# Mutating a minibinder against a CARDB domain-containing protein

The target, from a Nitrososphaerota CARDB domain-containing protein: MPLLFVVLLMQSQAQATDTILGEPTLVDANGMPISGHINVNQKFYIEATLTHQGNAEQQFVYIVQIADERGSTILLKWLGGEVGPGQMLNIAVSWTPAASGTYTIDTFLWDGIHAQNALDANKSVMVSIS

The starting 89-residue minibinder: ETIEEKFKKLEEKMQEFFKKLRKVRKKKAYSEEDIEELMKMMNEIMEMMEDIAKQMEEEEGFEFEPEIIVVGPGGLNVFFSMTILPSRQ

The two are predicted to dock like this:
Amino acid sequence: MPLLFVVLLMQSQAQATDTILGEPTLVDANGMPISGHINVNQKFYIEATLTHQGNAEQQFVYIVQIADERGSTILLKWLGGEVGPGQMLNIAVSWTPAASGTYTIDTFLWDGIHAQNALDANKSVMVSIS
Amino acid sequence: ETIEEKFKKLEEKMQEFFKKLRKVRKKKAYSEEDIEELMKMMNEIMEMMEDIAKQMEEEEGFEFEPEIIVVGPGGLNVFFSMTILPSRQ
């Protein structure tokens, strides 16, 4: 089992830090919340606000894991970067769903893909694709 | 070398890159040497991500799309991304 799957399955424990991951919003290419159905082959973005109130730069990894109704991971995508003191970032990863169904989207914020310390609690949202 | 060991080396290289990027950002004028070093480090990180993805595809059947994303005024925000598809083909 790959390192990323093992760590995500073991869980993310919320630890209060100076770096906060907002709840994910499903948005279109313009960053606008999607208010209707999301269809098969419709590309959209899993966007979250990341804020950092610490006094030093913080390296981070934003991780999006999408699972189908059986709990099987169908997409794992990460985006790594650095956030500075007092900085706020709007970060997003995209997904073009290939099949209809109900999916669980989990988002994580870690200090590194190898270090794997949670900077904030993971978030979860369900989406139905038609 | 294991996928985990490669991720550790990737993370260490990313840390070195961001440390250098912070130093360059503090300068009023970027030297050509600074830019060349940053570009070299980004290329090394891209190669490392491609190598990890190849090994994941061979050992686990994942597919891979690495990406370097540079945004913001003056190209000062850099992100590294990897998409992993565990059962694609």

The binder's second strand pairs with the backbone of target L76, W78 and G80. Its first helix reaches from the target's G112–A115 loop across to target Q59 and E82. Below, target residues are marked as such, and all others are the binder's.

Nothing here is measured: the structures are computed, and each change in binding reflects how a structure prediction model rates the variant's interface. Each variant is built on and compared with the parent, the best design so far.

## A29E+L85K

What happens when a loop alanine and a second-strand leucine become charged? Predicted binding is unchanged, and the parent stays. Position 29 has no steady target contact in either form. K85 rests against target L75 as leucine does, perhaps because lysine's long hydrocarbon stem offers a similar surface.

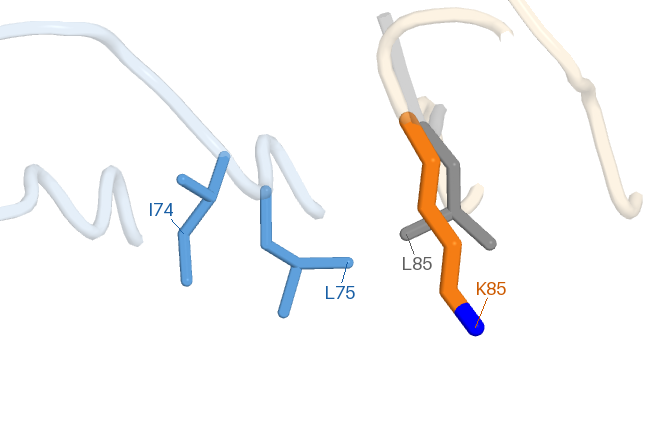
L85K beside target I74 and L75, with the old side chain gray, the new one orange and target residues blue. Each close-up shows one of several predicted models, with close polar atoms joined by dashes; some don't hold up in repeat predictions, and the text doesn't count them.

## F79L+P86I

How does a smaller second-strand residue fare alongside isoleucine in the following loop? Predicted binding is reduced. F79 lies against target F60, L79, G81 and L89, whereas leucine only grazes that patch. I86 keeps proline's contact with target I74, adds a backbone hydrogen bond to it and reaches target F5 and T73. The lost aromatic packing probably outweighs these gains.

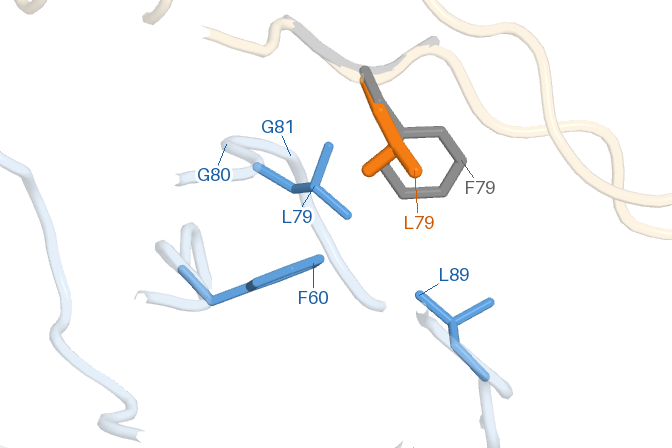
F79L beside target F60, L79, G81 and L89.

## E11D+F62D

What does aspartate do in both the first helix and a loop? It leaves predicted binding unchanged, so neither mutation is kept. Like glutamate, D11 hydrogen-bonds to the backbone of target I113, H114 and A115, suggesting that either acid can serve. F62's packing against target P2 and F5 gives way to glancing contacts, at little apparent cost.

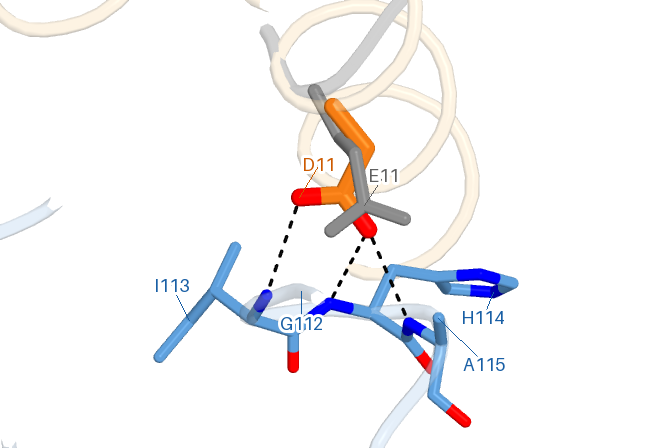
E11D at the target's G112–A115 loop.

## E4G+F79I

What follows from glycine in the first helix and isoleucine in the second strand? Predicted binding is sharply reduced. In the parent, E4 meets target L3 and F79 covers the patch around target F60, but the variant cannot be placed reliably. Glycine may loosen the helix, and isoleucine may cover the patch poorly; their effects cannot be separated.

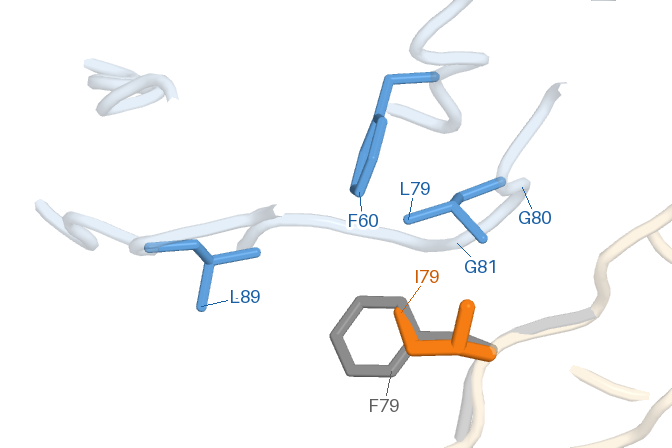
F79I with target F60, L79, G81 and L89.

## F79W+L85M

How does the second strand take a larger ring and a methionine? The pair reduces predicted binding. W79 keeps phenylalanine's contacts and adds target I91, while position 85 still meets target L75. The contacts do not explain the loss, a reminder that touching more residues need not mean fitting better.

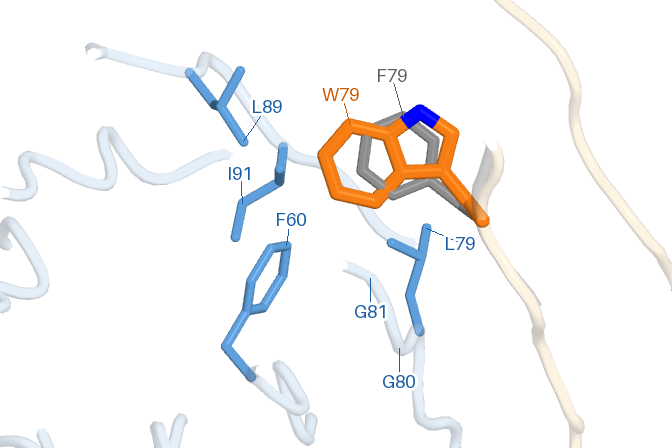
F79W among target F60, L79, L89 and I91.

## F7Y+N77Q

What comes of adding a hydroxyl in the first helix and lengthening an amide in the second strand? Predicted binding is improved, and this variant becomes the parent. Y7 sits against target I113, as F7 does. Where N77 only brushes target Q87, Q77 hydrogen-bonds to it and to the backbone of target E82. Glutamine's extra reach is a plausible reason, although tyrosine may contribute too.

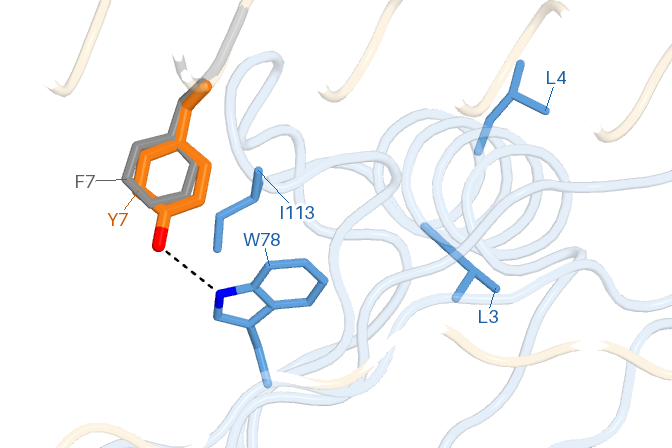
F7Y near target L3, L4, W78 and I113.

## Y7I+Q77N

What if position 7 becomes isoleucine while 77 returns to asparagine? Predicted binding is reduced. I7 still contacts target I113 and adds target H114, but N77 loses the hydrogen bonds to target E82 and Q87. That fits a role for glutamine's length, though removing the ring at 7 could also matter.

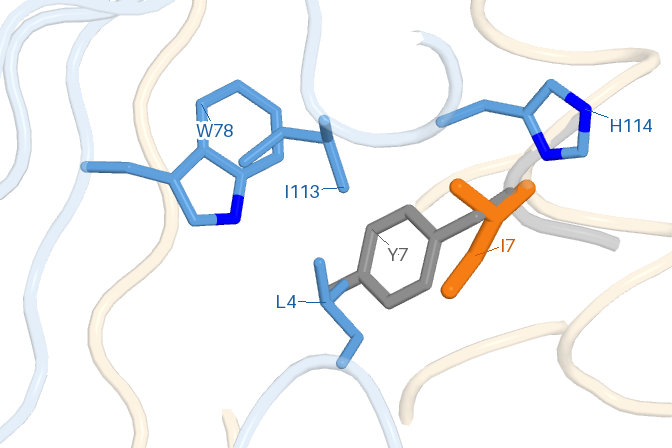
Y7I near target L4, W78, I113 and H114.

## L10Q+E67Q

How does glutamine fare in both the first helix and the first strand? The variant has reduced predicted binding. L10 presses against target W78, which Q10 scarcely reaches, and position 67 loses a faint contact with target K77. A polar amide is probably a poorer partner than leucine for tryptophan's broad ring, but the lost charge at 67 may play a part.

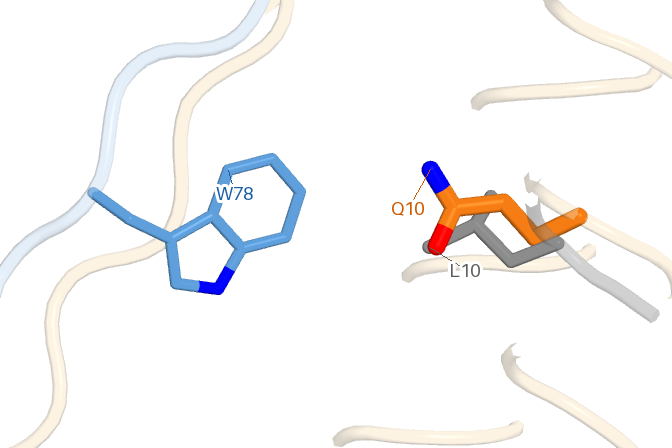
L10Q beside target W78.

## M49F+M82L

Does it matter if methionines in the second helix and second strand become other hydrophobic residues? Predicted binding is greatly reduced. F49 packs against target W78, which M49 only skims, and L82 retains both packing and backbone pairing with that tryptophan. No lost contact accounts for the drop. Possibly flexible methionines fit around the ring better than their stiffer replacements.

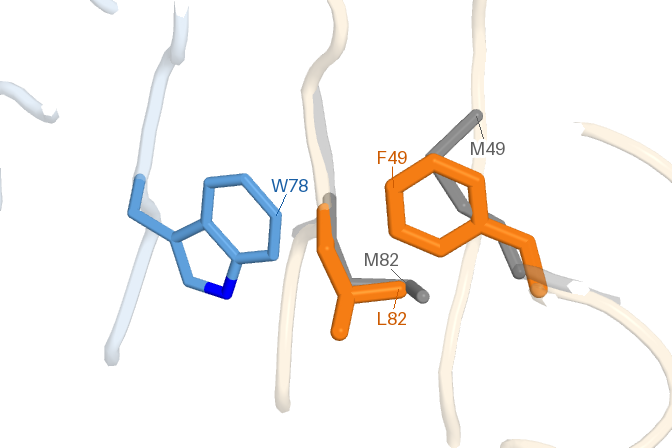
M82L and M49F around target W78.

## E11L+E67I

What is the effect of making two glutamates hydrophobic? Predicted binding is strongly reduced, and no dependable bound arrangement emerges. In the parent, E11 hydrogen-bonds to the backbone of target I113–A115, while E67 hardly touches target K77. Leucine's side chain cannot make those bonds, so E11L is the likelier cause.

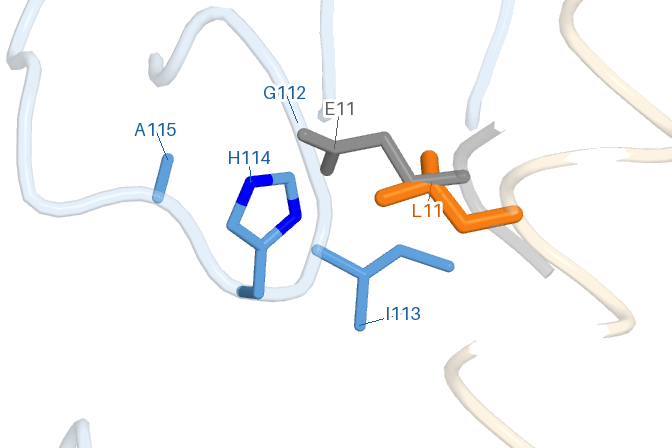
E11L with the target's G112–A115 loop.

## Y7V+F18E

What happens when two first-helix aromatics give way to valine and glutamate? Predicted binding is much reduced, with the binder's placement uncertain. The parent sets Y7 against target I113 and F18 against target Q59, G81 and E82. Valine offers less surface, and glutamate could repel target E82; either or both may be responsible.

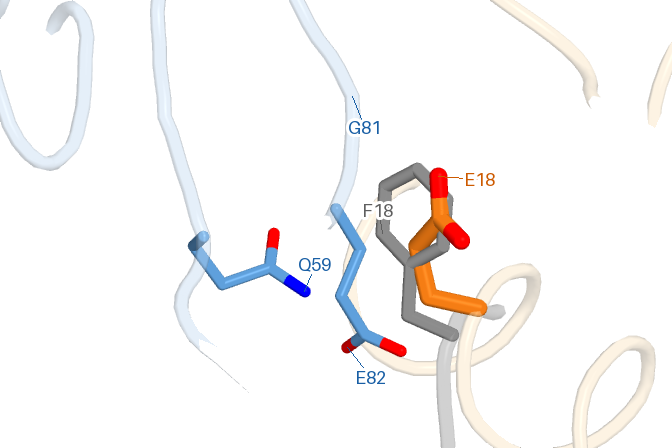
F18E with target Q59, G81 and E82.

## Q77S+F79H

How do serine and histidine perform in the second strand? Together they reduce predicted binding sharply. S77 loses the hydrogen bonds to target E82 and Q87. H79 keeps target L79 but gives up phenylalanine's packing with target F60 and L89. Serine seems too short, and histidine's ring too small and polar, though neither is tested alone.

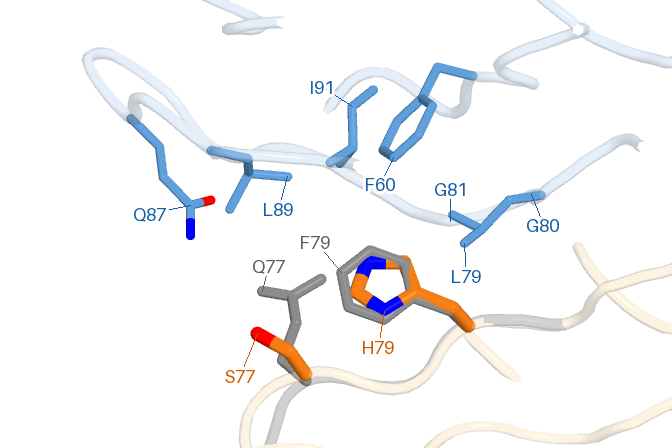
F79H and Q77S near target F60, L79, Q87 and L89.

## K8Q+M82I

What results from glutamine in the first helix and isoleucine in the second strand? Predicted binding is heavily reduced. Position 8 still meets target H114, and position 82 keeps its packing and backbone bond with target W78, so the contacts offer no explanation. Both variants that replace M82 fare badly, hinting that its unbranched shape matters.

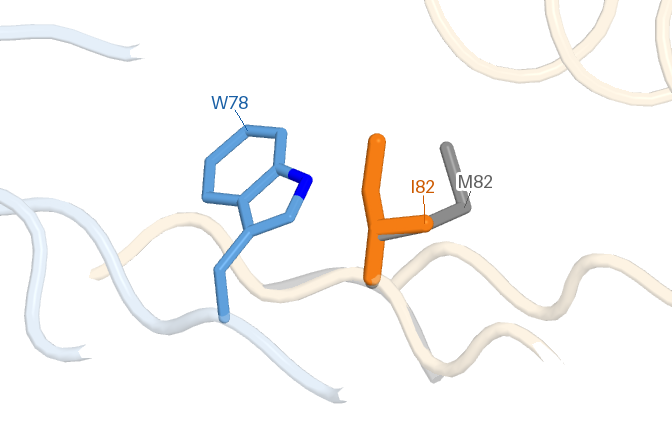
M82I beside target W78.

## F79R+I84L

How does the second strand respond to arginine and leucine? Predicted binding is reduced. R79 retains target L79 but loses target F60 and L89, and nearby Q77 loses its hydrogen bonds. L84 preserves the contacts with target L76 and adds target F5. A charged group on a hydrophobic patch is the more probable problem.

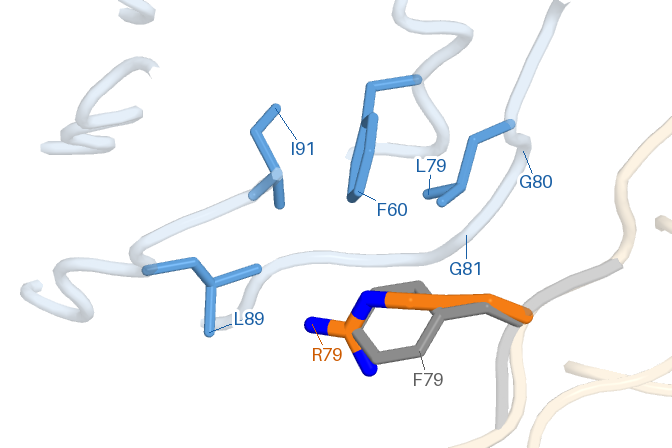
F79R near target F60, L79, L89 and I91.

## Q77K+S81L

What if two polar second-strand residues become lysine and leucine? Predicted binding is unchanged, and the parent is retained. K77 trades hydrogen bonds to target E82 and Q87 for packing against target L89. L81 trades serine's bond to the backbone of target W78 for packing against target L79. Both exchanges may be neutral, or a gain may cancel a loss.

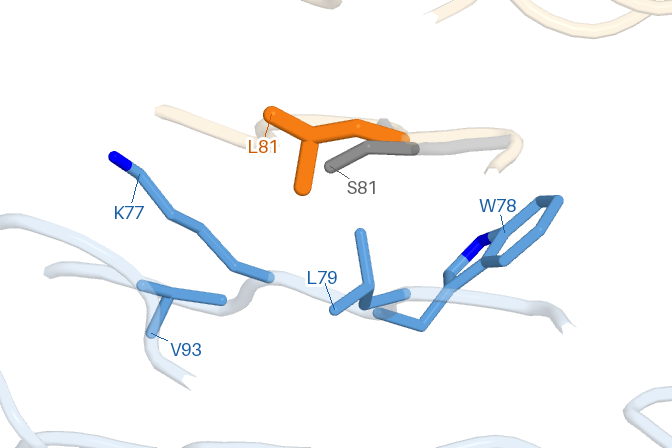
S81L near target K77, W78, L79 and V93.

## K8S+S81V

What do serine in the first helix and valine in the second strand bring? They leave predicted binding unchanged and are not carried forward. S8 still touches target H114, suggesting that lysine's charge is dispensable. V81 contacts target L79 in place of serine's hydrogen bond to target W78, apparently an even exchange.

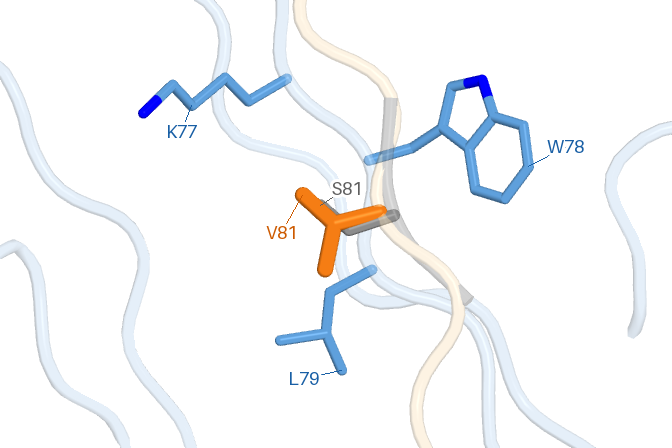
S81V beside target K77, W78 and L79.

## K26R+S81L

How does leucine at 81 fare with arginine in the first helix? Predicted binding is improved, making this variant the parent. L81 gives up serine's hydrogen bond and lies against target K77 and L79, whose side chains both offer hydrocarbon surface. R26 lightly touches target E57, where K26 has no steady contact. Unlike Q77K+S81L, this variant keeps Q77, which may let a benefit of leucine show; attraction between R26 and target E57 could also help.

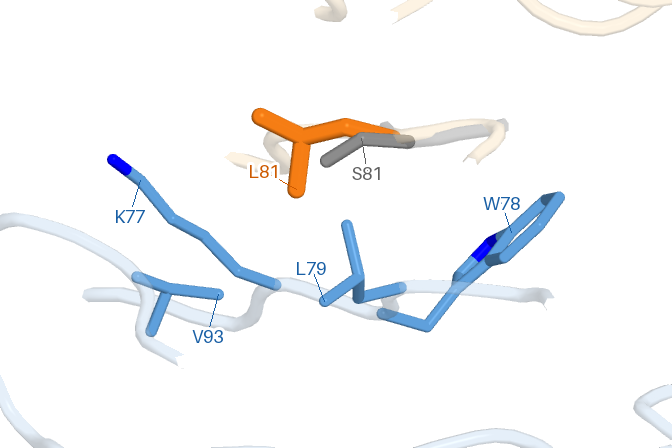
S81L alongside target K77, W78, L79 and V93.

## E11N+T83Y

What follows from a neutral amide in the first helix and tyrosine in the second strand? Predicted binding is greatly reduced. N11 keeps the backbone hydrogen bond to target I113 but loses those to target H114 and A115. Y83 meets target K77 as threonine does. Elsewhere, M14 and F80 gain packing with target W78, while contacts with target I91, L75 and T73 disappear. Since similarly sized aspartate is tolerated at 11, the missing charge is a likely cause, though tyrosine's bulk may contribute.

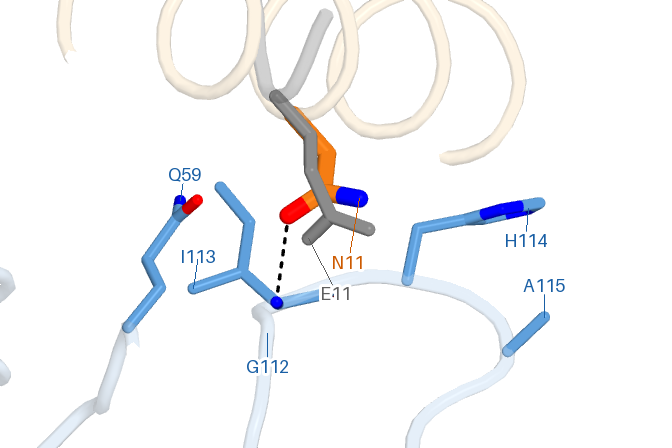
E11N near target Q59 and the target's G112–A115 loop.

## The resulting design

The best design carries F7Y+K26R+N77Q+S81L. Its predicted binding is greatly improved over the start, and its interface is modelled with confidence.

Its sequence: ETIEEKYKKLEEKMQEFFKKLRKVRRKKAYSEEDIEELMKMMNEIMEMMEDIAKQMEEEEGFEFEPEIIVVGPGGLQVFFLMTILPSRQ

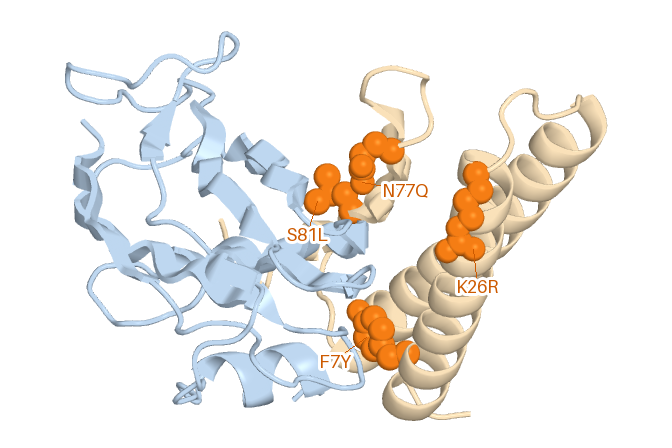
The whole final complex, with the target pale blue, the binder pale orange and side chains that differ from the start as orange spheres.

## What this target wants from a binder

The predictions favor a strand whose backbone at 80, 82 and 84 pairs with target G80, W78 and L76. Side-chain preferences are inferences, because every variant changes two positions. Phenylalanine at 79 best suits the hydrophobic patch of target F60, L79, L89 and I91. Beside it, the favored combination is glutamine at 77, long enough to bond with target E82 and Q87, and leucine at 81.

Around target W78, the predictions favor L10 and flexible methionines at 49 and 82. The first helix does best with an acid at 11 facing the backbone of target I113–A115, and aromatic rings at 7 and 18. R22 forms a salt bridge with target E82, but its importance is untested.

The changes to avoid are replacing F79, even with a larger ring, removing the carboxylate at 11, branching the side chain at 82, and putting polar groups at 10 or 18. Positions 8, 29, 62 and 85 appear more forgiving. Added contacts alone are no guarantee of improved predicted binding.